Substitutions in a nanobody designed against a COX assembly mitochondrial protein

The target is a COX assembly mitochondrial protein from the indigoferoid/millettioid clade, possibly a single domain of it: MRREDTCERVEKALRECHQRVPPGPSRNSACRHLNQALAMCLVSLACPEESEAVRTLCSTAGTALKRHQCQQAQLSLSRCLSSHQTIP

The starting nanobody, numbered sequentially along its chain: QVQLVESGGGLVQVGGSLRLSCVVSGSPFILYDVGWYRQAPGKRREMVADIEVFGSASYAGSVKGRFTISRDNAKKTSYLQMNNVKPEDTGVYYCRLFDSKSYWGQGTQVTVSS

Folding the sequences together gives this model.
Amino acid sequence: MRREDTCERVEKALRECHQRVPPGPSRNSACRHLNQALAMCLVSLACPEESEAVRTLCSTAGTALKRHQCQQAQLSLSRCLSSHQTIP
Amino acid sequence: QVQLVESGGGLVQVGGSLRLSCVVSGSPFILYDVGWYRQAPGKRREMVADIEVFGSASYAGSVKGRFTISRDNAKKTSYLQMNNVKPEDTGVYYCRLFDSKSYWGQGTQVTVSS
């Protein structure tokens, strides 16, 4: 299955979440995980290595070292995305 | 080191307008929703507006129709346009990035005078 097809599945789930929850702060909160999952999916097409590092290093709460590694991964991804102006 | 810096606060007359900015660094900004909150003296911090990654906005009832939240992904910045301000809008305004740590800014003071 192509990576683009996977993002389409997340996008569909997000649309369904928006249909189930009335507009407002409750909807943004309830659907946030899908909203941000779609963003990560799309970003991994442009910056796959940096995206993988964020997914791996930021997935759990942890030690001071793990938090530092997550922050470094987020910085790396941010720098990669800054060089790719076509990311939605 | 995620950093959020709010600016644009100050003194504004009742009925006036003010635009707040929140510049984010050290984070892949486009992955995360952004929120604006405020805290008046003696009150708890309350949500004002929230903007999703893809631009859908929501508002607290007390500011709906008067405030507009937006984001500029190229500048890694969120804006809060405050129109027709009222005395009850006085407080310290904070932006929040909804990443895994939920980072906050230091806040910017807004004071509405008559």

All structures here are computational predictions, and each outcome is calculated from the modelled interface rather than measured.

1. Gly26Leu/Tyr32Arg/Tyr59Phe is predicted to improve binding. In CDR1, Leu26 reaches target Arg67, where glycine had no side chain to offer, while binder Arg32 gives up the tyrosine's hydrogen bond to target Gln74. Phe59 in CDR2 stays peripheral. The pose shifts, and the backbone of binder Ser27 and Phe29 now hydrogen-bonds to target Gln74. The gain may owe something to this reseating of CDR1, though no single substitution can be credited. The mutant becomes the current lead.

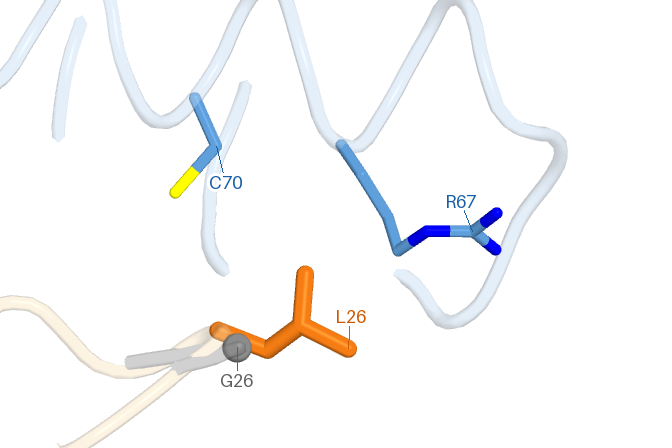
Gly26Leu near target Arg67 and Cys70, with the old side chain in gray, the new one in orange and target residues in blue. In every panel, a dashed line is a polar contact in that particular model; the description keeps to bonds found in a majority of the models.

2. With Ser27Glu/Ile30Arg, computed binding goes up. Binder Ser27 made a backbone hydrogen bond to target Gln74; the longer Glu27 lies against target Gln74 and Leu75 and hydrogen-bonds to Ser78. Arg30 gives up the isoleucine's contacts with target Leu77 and Ser78, but keeps Leu81, hydrogen-bonds to its backbone and reaches Pro88. Both side chains pair an aliphatic stem with a polar tip, which plausibly suits this partly polar helix. Both are carried forward.

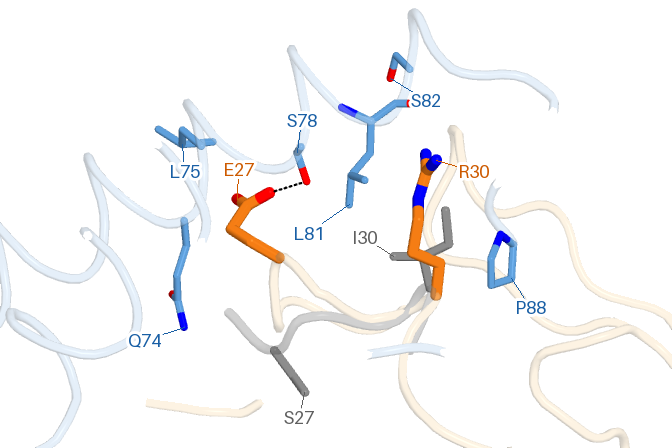
Ser27Glu and Ile30Arg beside target Gln74, Leu75, Ser78, Leu81 and Pro88.

3. Asp33His/Glu52Thr gives a large predicted loss. In the current lead, binder Asp33 forms a salt bridge with target Arg32 and hydrogen bonds with Asn35 and Gln36, while Glu52 in CDR2 rests against target Asn28 and Asn35. The mutant cannot be placed reliably, so its contacts are unknown. Removing two carboxylates from this polar, arginine-bearing face is a likely cause.

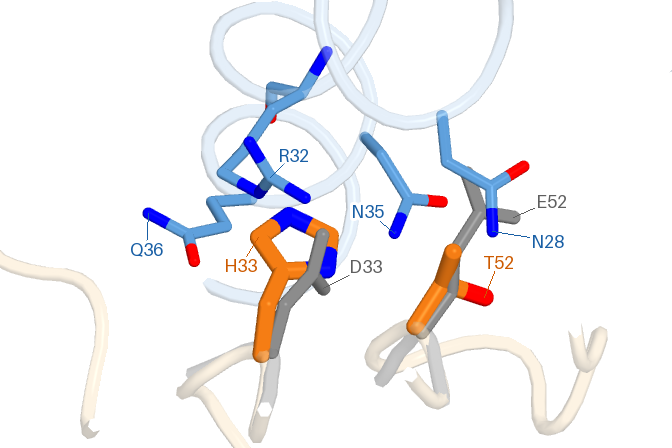
Asp33His and Glu52Thr laid onto the earlier pose, near target Asn28, Arg32, Asn35 and Gln36.

4. Glu27Ser/Arg30Ile/Glu52Met is predicted to bind more weakly. The two CDR1 reversions remove the side-chain contacts with target Gln74, Leu75 and Pro88 and the hydrogen bonds to Ser78 and Leu81. Met52 touches the same target asparagines as the glutamate did, but the pose shifts and binder Asp33 loses its bond to target Asn35. Undoing the previous gain could account for the result, so methionine's own effect is unclear.

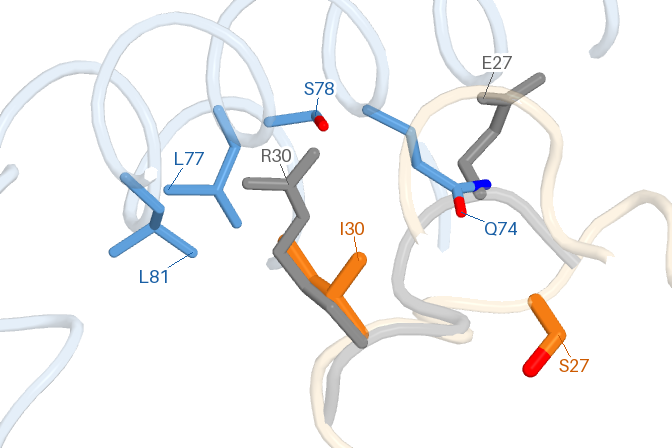
Glu27Ser and Arg30Ile beside target Gln74, Leu77, Ser78 and Leu81.

5. Pro28Ile brings a large predicted gain. In the current lead this CDR1 proline makes no consistent contact, whereas isoleucine settles against target Gln74. Binder Val53 also picks up target Pro88, although a few contacts go, including the hydrogen bond from binder Glu27 to target Ser78. The added packing seems modest for so large an effect, and freeing the backbone from the proline ring may contribute. This mutant is now the current lead.

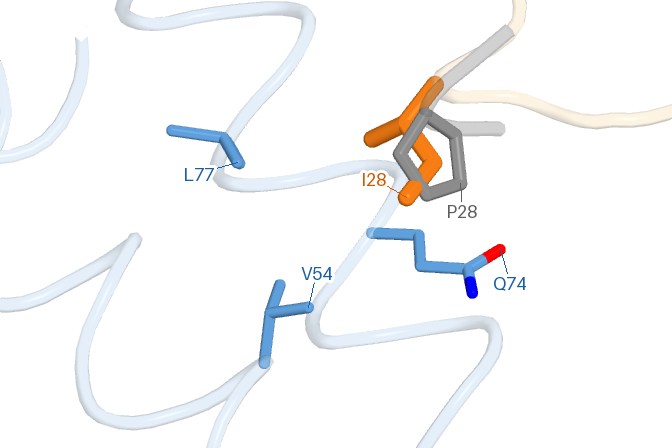
Pro28Ile with target Val54, Gln74 and Leu77.

6. Ile28Asn/Ser58Gln/Phe98Leu is predicted to impair binding severely. It disturbs all three CDRs: Ile28 lay against target Gln74, Ser58 sat close to target Gly24 and Pro25 and hydrogen-bonded to Asn28, and Phe98 covered target Arg32. No dependable pose emerges. Lost packing or crowding by the longer glutamine could be responsible, but the effects cannot be separated.

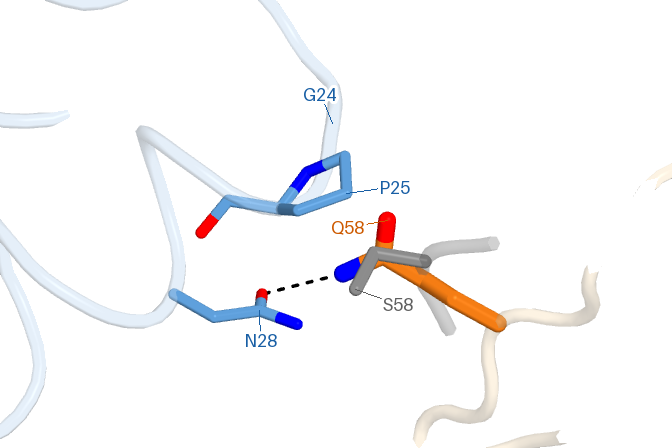
Ser58Gln near target Gly24, Pro25 and Asn28.

7. Computed binding goes down sharply with Val53Asn. This CDR2 valine sits against target Ala39 and Pro88, both nonpolar. Asparagine exchanges those contacts for a hydrogen bond to target Asn35, and binder Asp33 loses its hold on target Gln36. The new bond apparently cannot make up for a snug hydrophobic fit and the neighbouring contacts it supports.

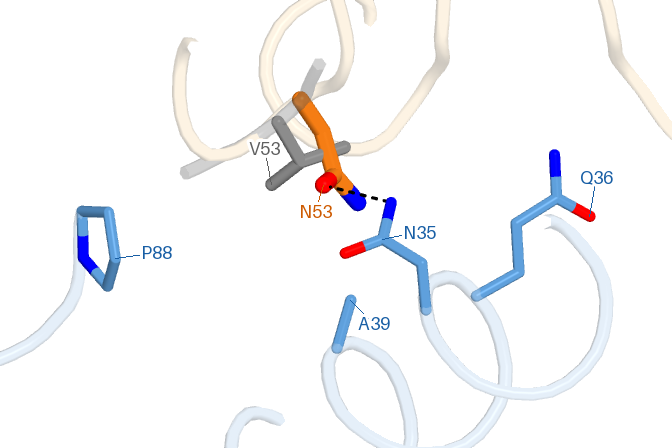
Val53Asn among target Asn35, Gln36, Ala39 and Pro88.

8. The Glu27Leu/Asp33Glu mutant shows a predicted loss. The pose shifts, taking binder residue 27 from target Gln74 and Leu75 to Val43, Ala46 and Gln85. Glu33 retains the aspartate's charge, yet only hydrogen-bonds to target Asn28, and the salt bridges from binder positions 33 and 50 to target Arg32 both disappear. Length may matter as well as charge at 33, although the leucine could also drive the shift.

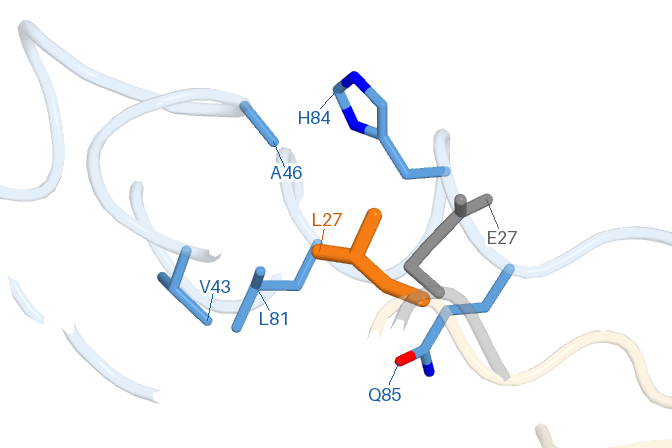
Glu27Leu beside target Val43, Ala46 and Gln85.

9. Arg30Ile/Arg32Tyr/Val53Pro is predicted to bind much more weakly. Binder Ile30 only grazes target Leu81, where the arginine made firm contact, while Tyr32 gains contact with target Gln36. Pro53 keeps target Ala39 but loses Pro88, and the adjacent binder Phe54 comes away from target Asn35 and Leu38. Proline may distort CDR2, though the two CDR1 reversions could share the blame.

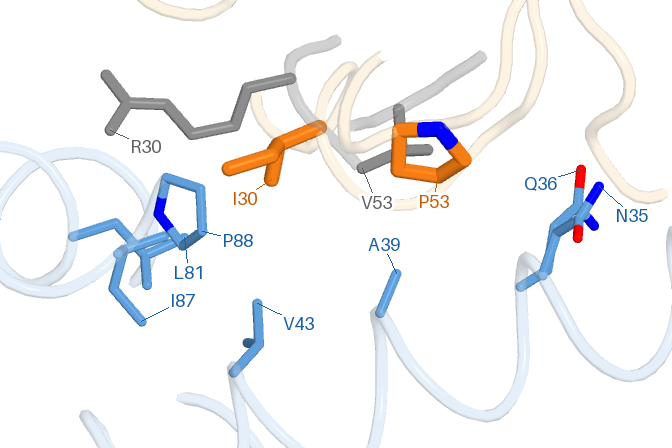
Arg30Ile and Val53Pro near target Asn35, Ala39, Val43, Leu81 and Pro88.

10. For Leu26Asp/Val53Ile, computed binding goes down. Binder residue 26 only brushes target Gln74, before and after. Ile53 keeps target Ala39 but trades Pro88 for Gln36, and binder Asp33 again loses its contacts with that glutamine. New backbone hydrogen bonds elsewhere do not compensate. Even one extra carbon at 53 may be awkward, though the aspartate's contribution is unknown.

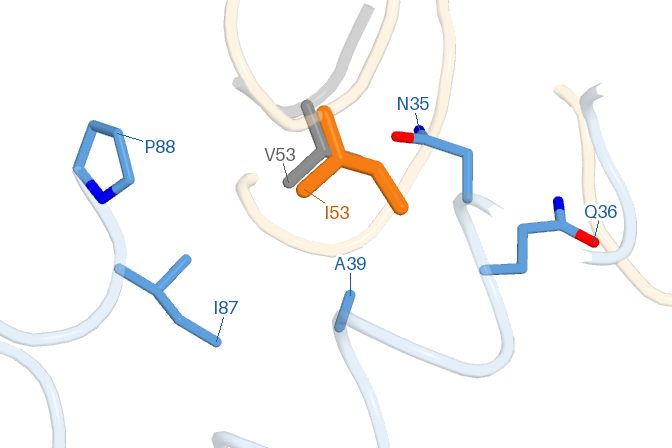
Val53Ile with target Asn35, Gln36, Ala39 and Pro88.

11. Asp33Tyr on its own produces a large predicted loss, and the complex can no longer be modelled with confidence. A bulky, neutral ring cannot reproduce the aspartate's salt bridge to target Arg32, and probably fits poorly beside Asn35 and Gln36. This single substitution shows how much the modelled interface depends on binder position 33.

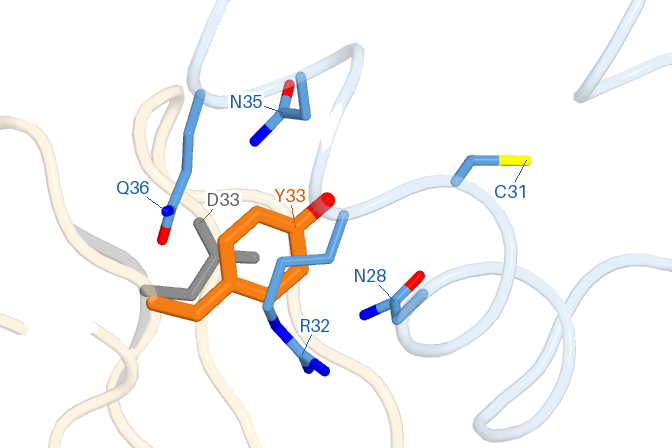
Asp33Tyr laid onto the earlier pose, near target Asn28, Arg32, Asn35 and Gln36.

12. Arg30Tyr/Leu31Val/Val53Phe is predicted to impair binding greatly. The original binder residues contact target Leu81, Val43, and Ala39 with Pro88, respectively, and the mutant has no trustworthy pose to compare. Two new rings and a shortened leucine presumably mismatch this surface in shape, even though all three replacements are largely hydrophobic.

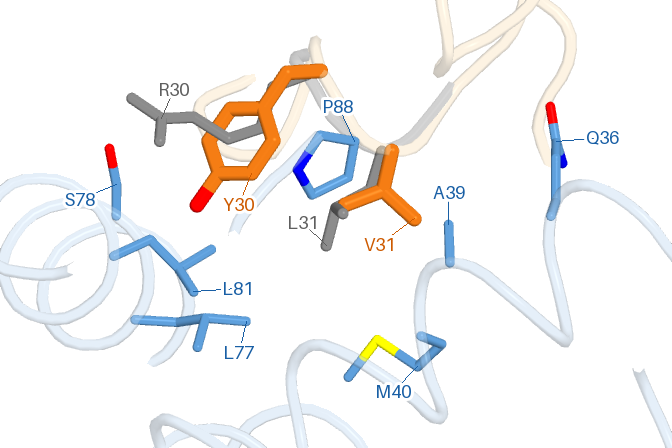
Arg30Tyr and Leu31Val laid onto the earlier pose, near target Ala39, Met40, Leu77 and Leu81.

13. With Asp33Ser/Ser58Asn/Phe98Ser, computed binding falls steeply. Binder Ser33 holds none of the aspartate's contacts. Asn58 stays by target Gly24 and reaches Arg27 but leaves Pro25 and Asn28, and Ser98 still touches target Arg32 without the backbone bond to Gln36. Binder Asp99 forms a salt bridge to target Arg32 as Asp50 loses its own. The replacement ion pair seems a poor exchange for the original network.

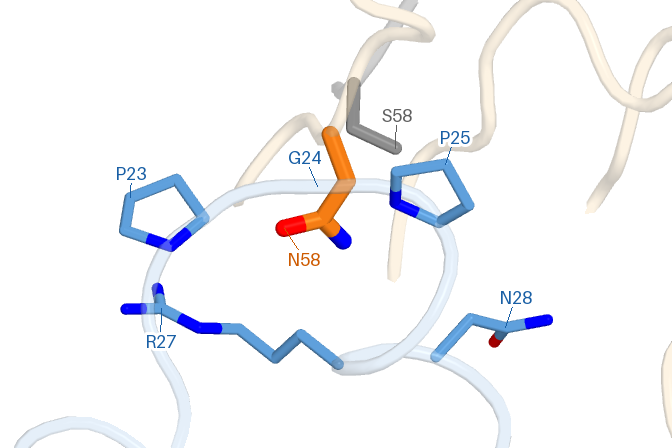
Ser58Asn near target Gly24, Pro25, Arg27 and Asn28.

14. Leu26Met/Asp50Tyr is predicted to bind more weakly. Binder Met26 loses the leucine's marginal touch on target Gln74. In CDR2, Tyr50 preserves a hydrogen bond to target Asn28 but cannot supply the salt bridge to Arg32, and the nanobody adopts a different pose. Since residue 26 was hardly engaged, losing the carboxylate is the likelier cause, although it is not isolated here.

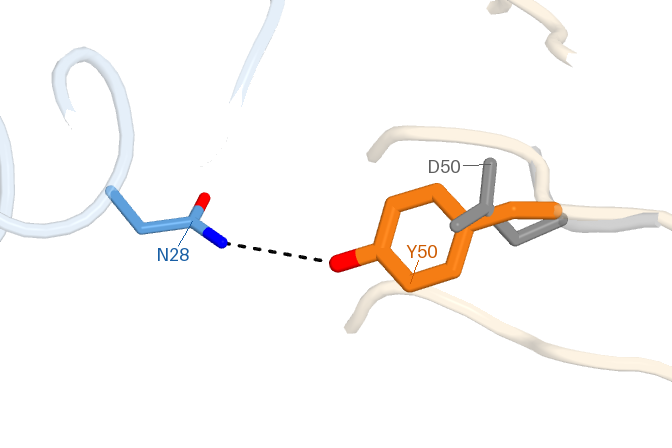
Asp50Tyr with target Asn28.

15. Val53Leu gives a large predicted loss. Leucine keeps the valine's contacts with target Ala39 and Pro88 and adds Asn35 and Gln36. CDR1, however, loosens: binder Glu27 leaves target Leu75, Ile28 leaves Gln74 and Asp33 no longer nestles against Gln36. The longer side chain seems to gain local contact at the expense of the overall fit, so hydrophobicity alone is not enough here.

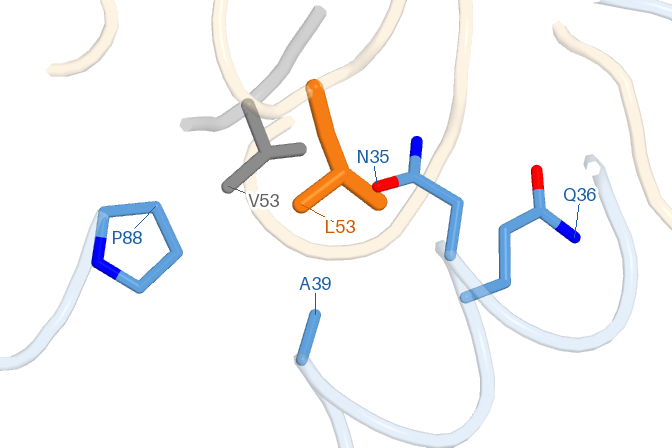
Val53Leu among target Asn35, Gln36, Ala39 and Pro88.

16. The Arg30Asn/Asp33Lys mutant is predicted to bind far more weakly. In a shifted pose, binder Asn30 leaves target Leu81 and hydrogen-bonds to Ser78, Ser82 and Gln85. Lys33 makes no lasting contact, as might be expected of a positive charge replacing a partner of target Arg32. Binder Leu31 and framework Met47 also lose target Val43 and Pro25, respectively. The new hydrogen bonds do not appear to offset these losses.

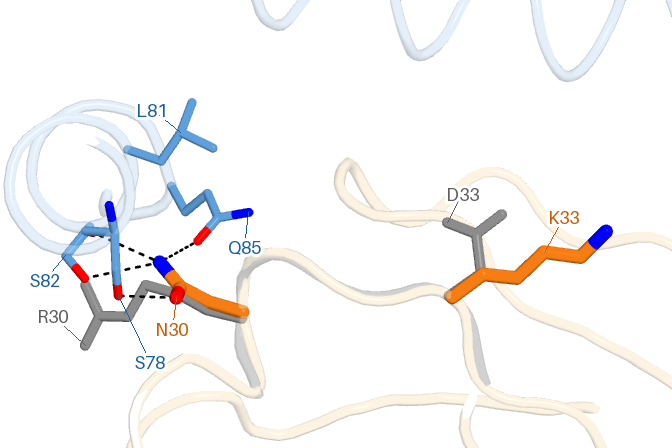
Arg30Asn and Asp33Lys, with target Ser78, Leu81, Ser82 and Gln85.

17. Ser58Val is predicted to impair binding severely. The binder's serine lay against target Gly24 and Pro25 and hydrogen-bonded to Asn28; valine makes no stable contact, and the pose changes. It lacks the hydroxyl, but it also brings a branched side chain to a close approach at the start of a target helix, so crowding is a plausible cause.

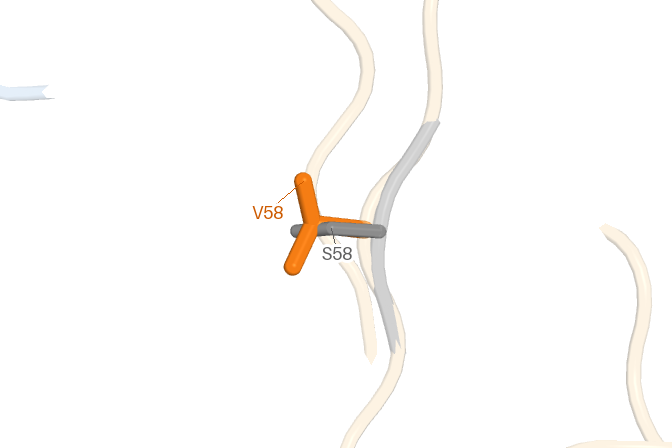
Ser58Val, with no target residue close enough to be drawn.

18. Ser58Ala/Phe98Tyr leaves computed binding essentially unchanged. Binder Ala58 loses the hydrogen bond to target Asn28 but stays against Gly24 and Pro25. In CDR3, Tyr98 reproduces the phenylalanine's contact with target Arg32 and its backbone bond to Gln36. Unless the two effects cancel, small size matters more than the hydroxyl at 58, and either ring serves at 98. The current lead is retained.

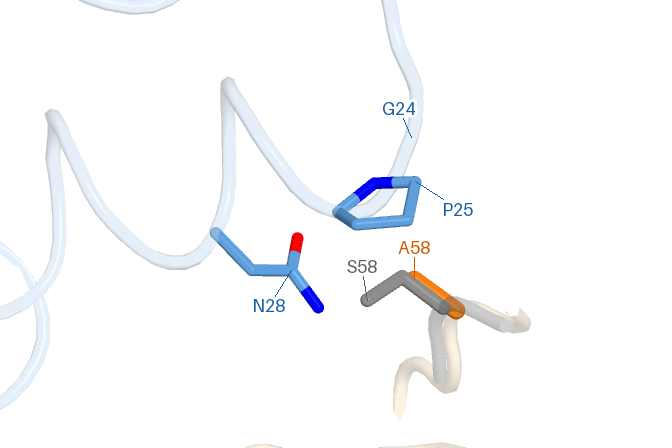
Ser58Ala beside target Gly24, Pro25 and Asn28.

19. Arg32Thr/Phe59Ile results in a predicted loss. Binder Arg32 only skimmed target Gln36 and threonine makes no regular contact, while residue 59 stays at the fringe near target Pro25. CDR2 gains backbone hydrogen bonds, but binder Asp33 loses target Gln36 and Ser58 no longer lies snugly against Gly24. The substituted residues' own contacts explain little, so the effect may be indirect.

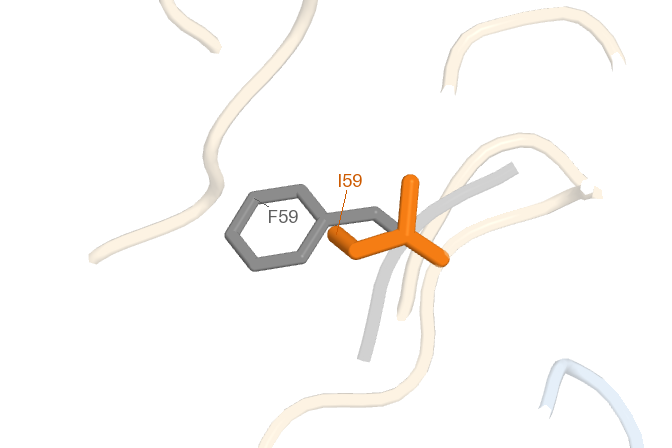
Phe59Ile, with no target residue near enough to be shown.

The best design overall is the mutant from trial 5, which carries Gly26Leu/Ser27Glu/Pro28Ile/Ile30Arg/Tyr32Arg/Tyr59Phe. It has a confidently modelled interface and is predicted to bind much more tightly than the starting nanobody.

Its sequence is: QVQLVESGGGLVQVGGSLRLSCVVSLEIFRLRDVGWYRQAPGKRREMVADIEVFGSASFAGSVKGRFTISRDNAKKTSYLQMNNVKPEDTGVYYCRLFDSKSYWGQGTQVTVSS

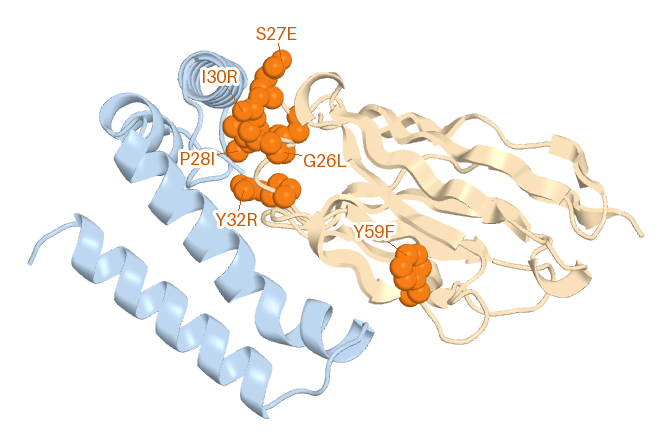
The whole final complex, with the target in pale blue, the binder in pale orange and the side chains that differ from the start as orange spheres.

The predictions favor a binder that meets target Asn28, Arg32, Asn35 and Gln36 with short acidic side chains at 33 and 50 and an aromatic ring at 98, with Glu52 alongside. Every mutant lacking Asp33 fares worse, even the one with glutamate, though only tyrosine is tested alone. Beside this polar core, target Ala39 and Pro88 are best matched by valine at 53, while binder Phe54 and Leu31 cover the nonpolar stretch from target Leu38 to Val43. Position 58 should stay small, serine or probably alanine, to fit against target Gly24 and Pro25.

Along the helix from target Gln74 to Leu81, the predictions favor isoleucine over proline at binder position 28, and the long-stemmed pair Glu27 and Arg30. They argue against removing or reversing the charges facing target Arg32, enlarging 53 or 58, making 53 polar, and accepting new peripheral contacts at the cost of the network around binder Asp33.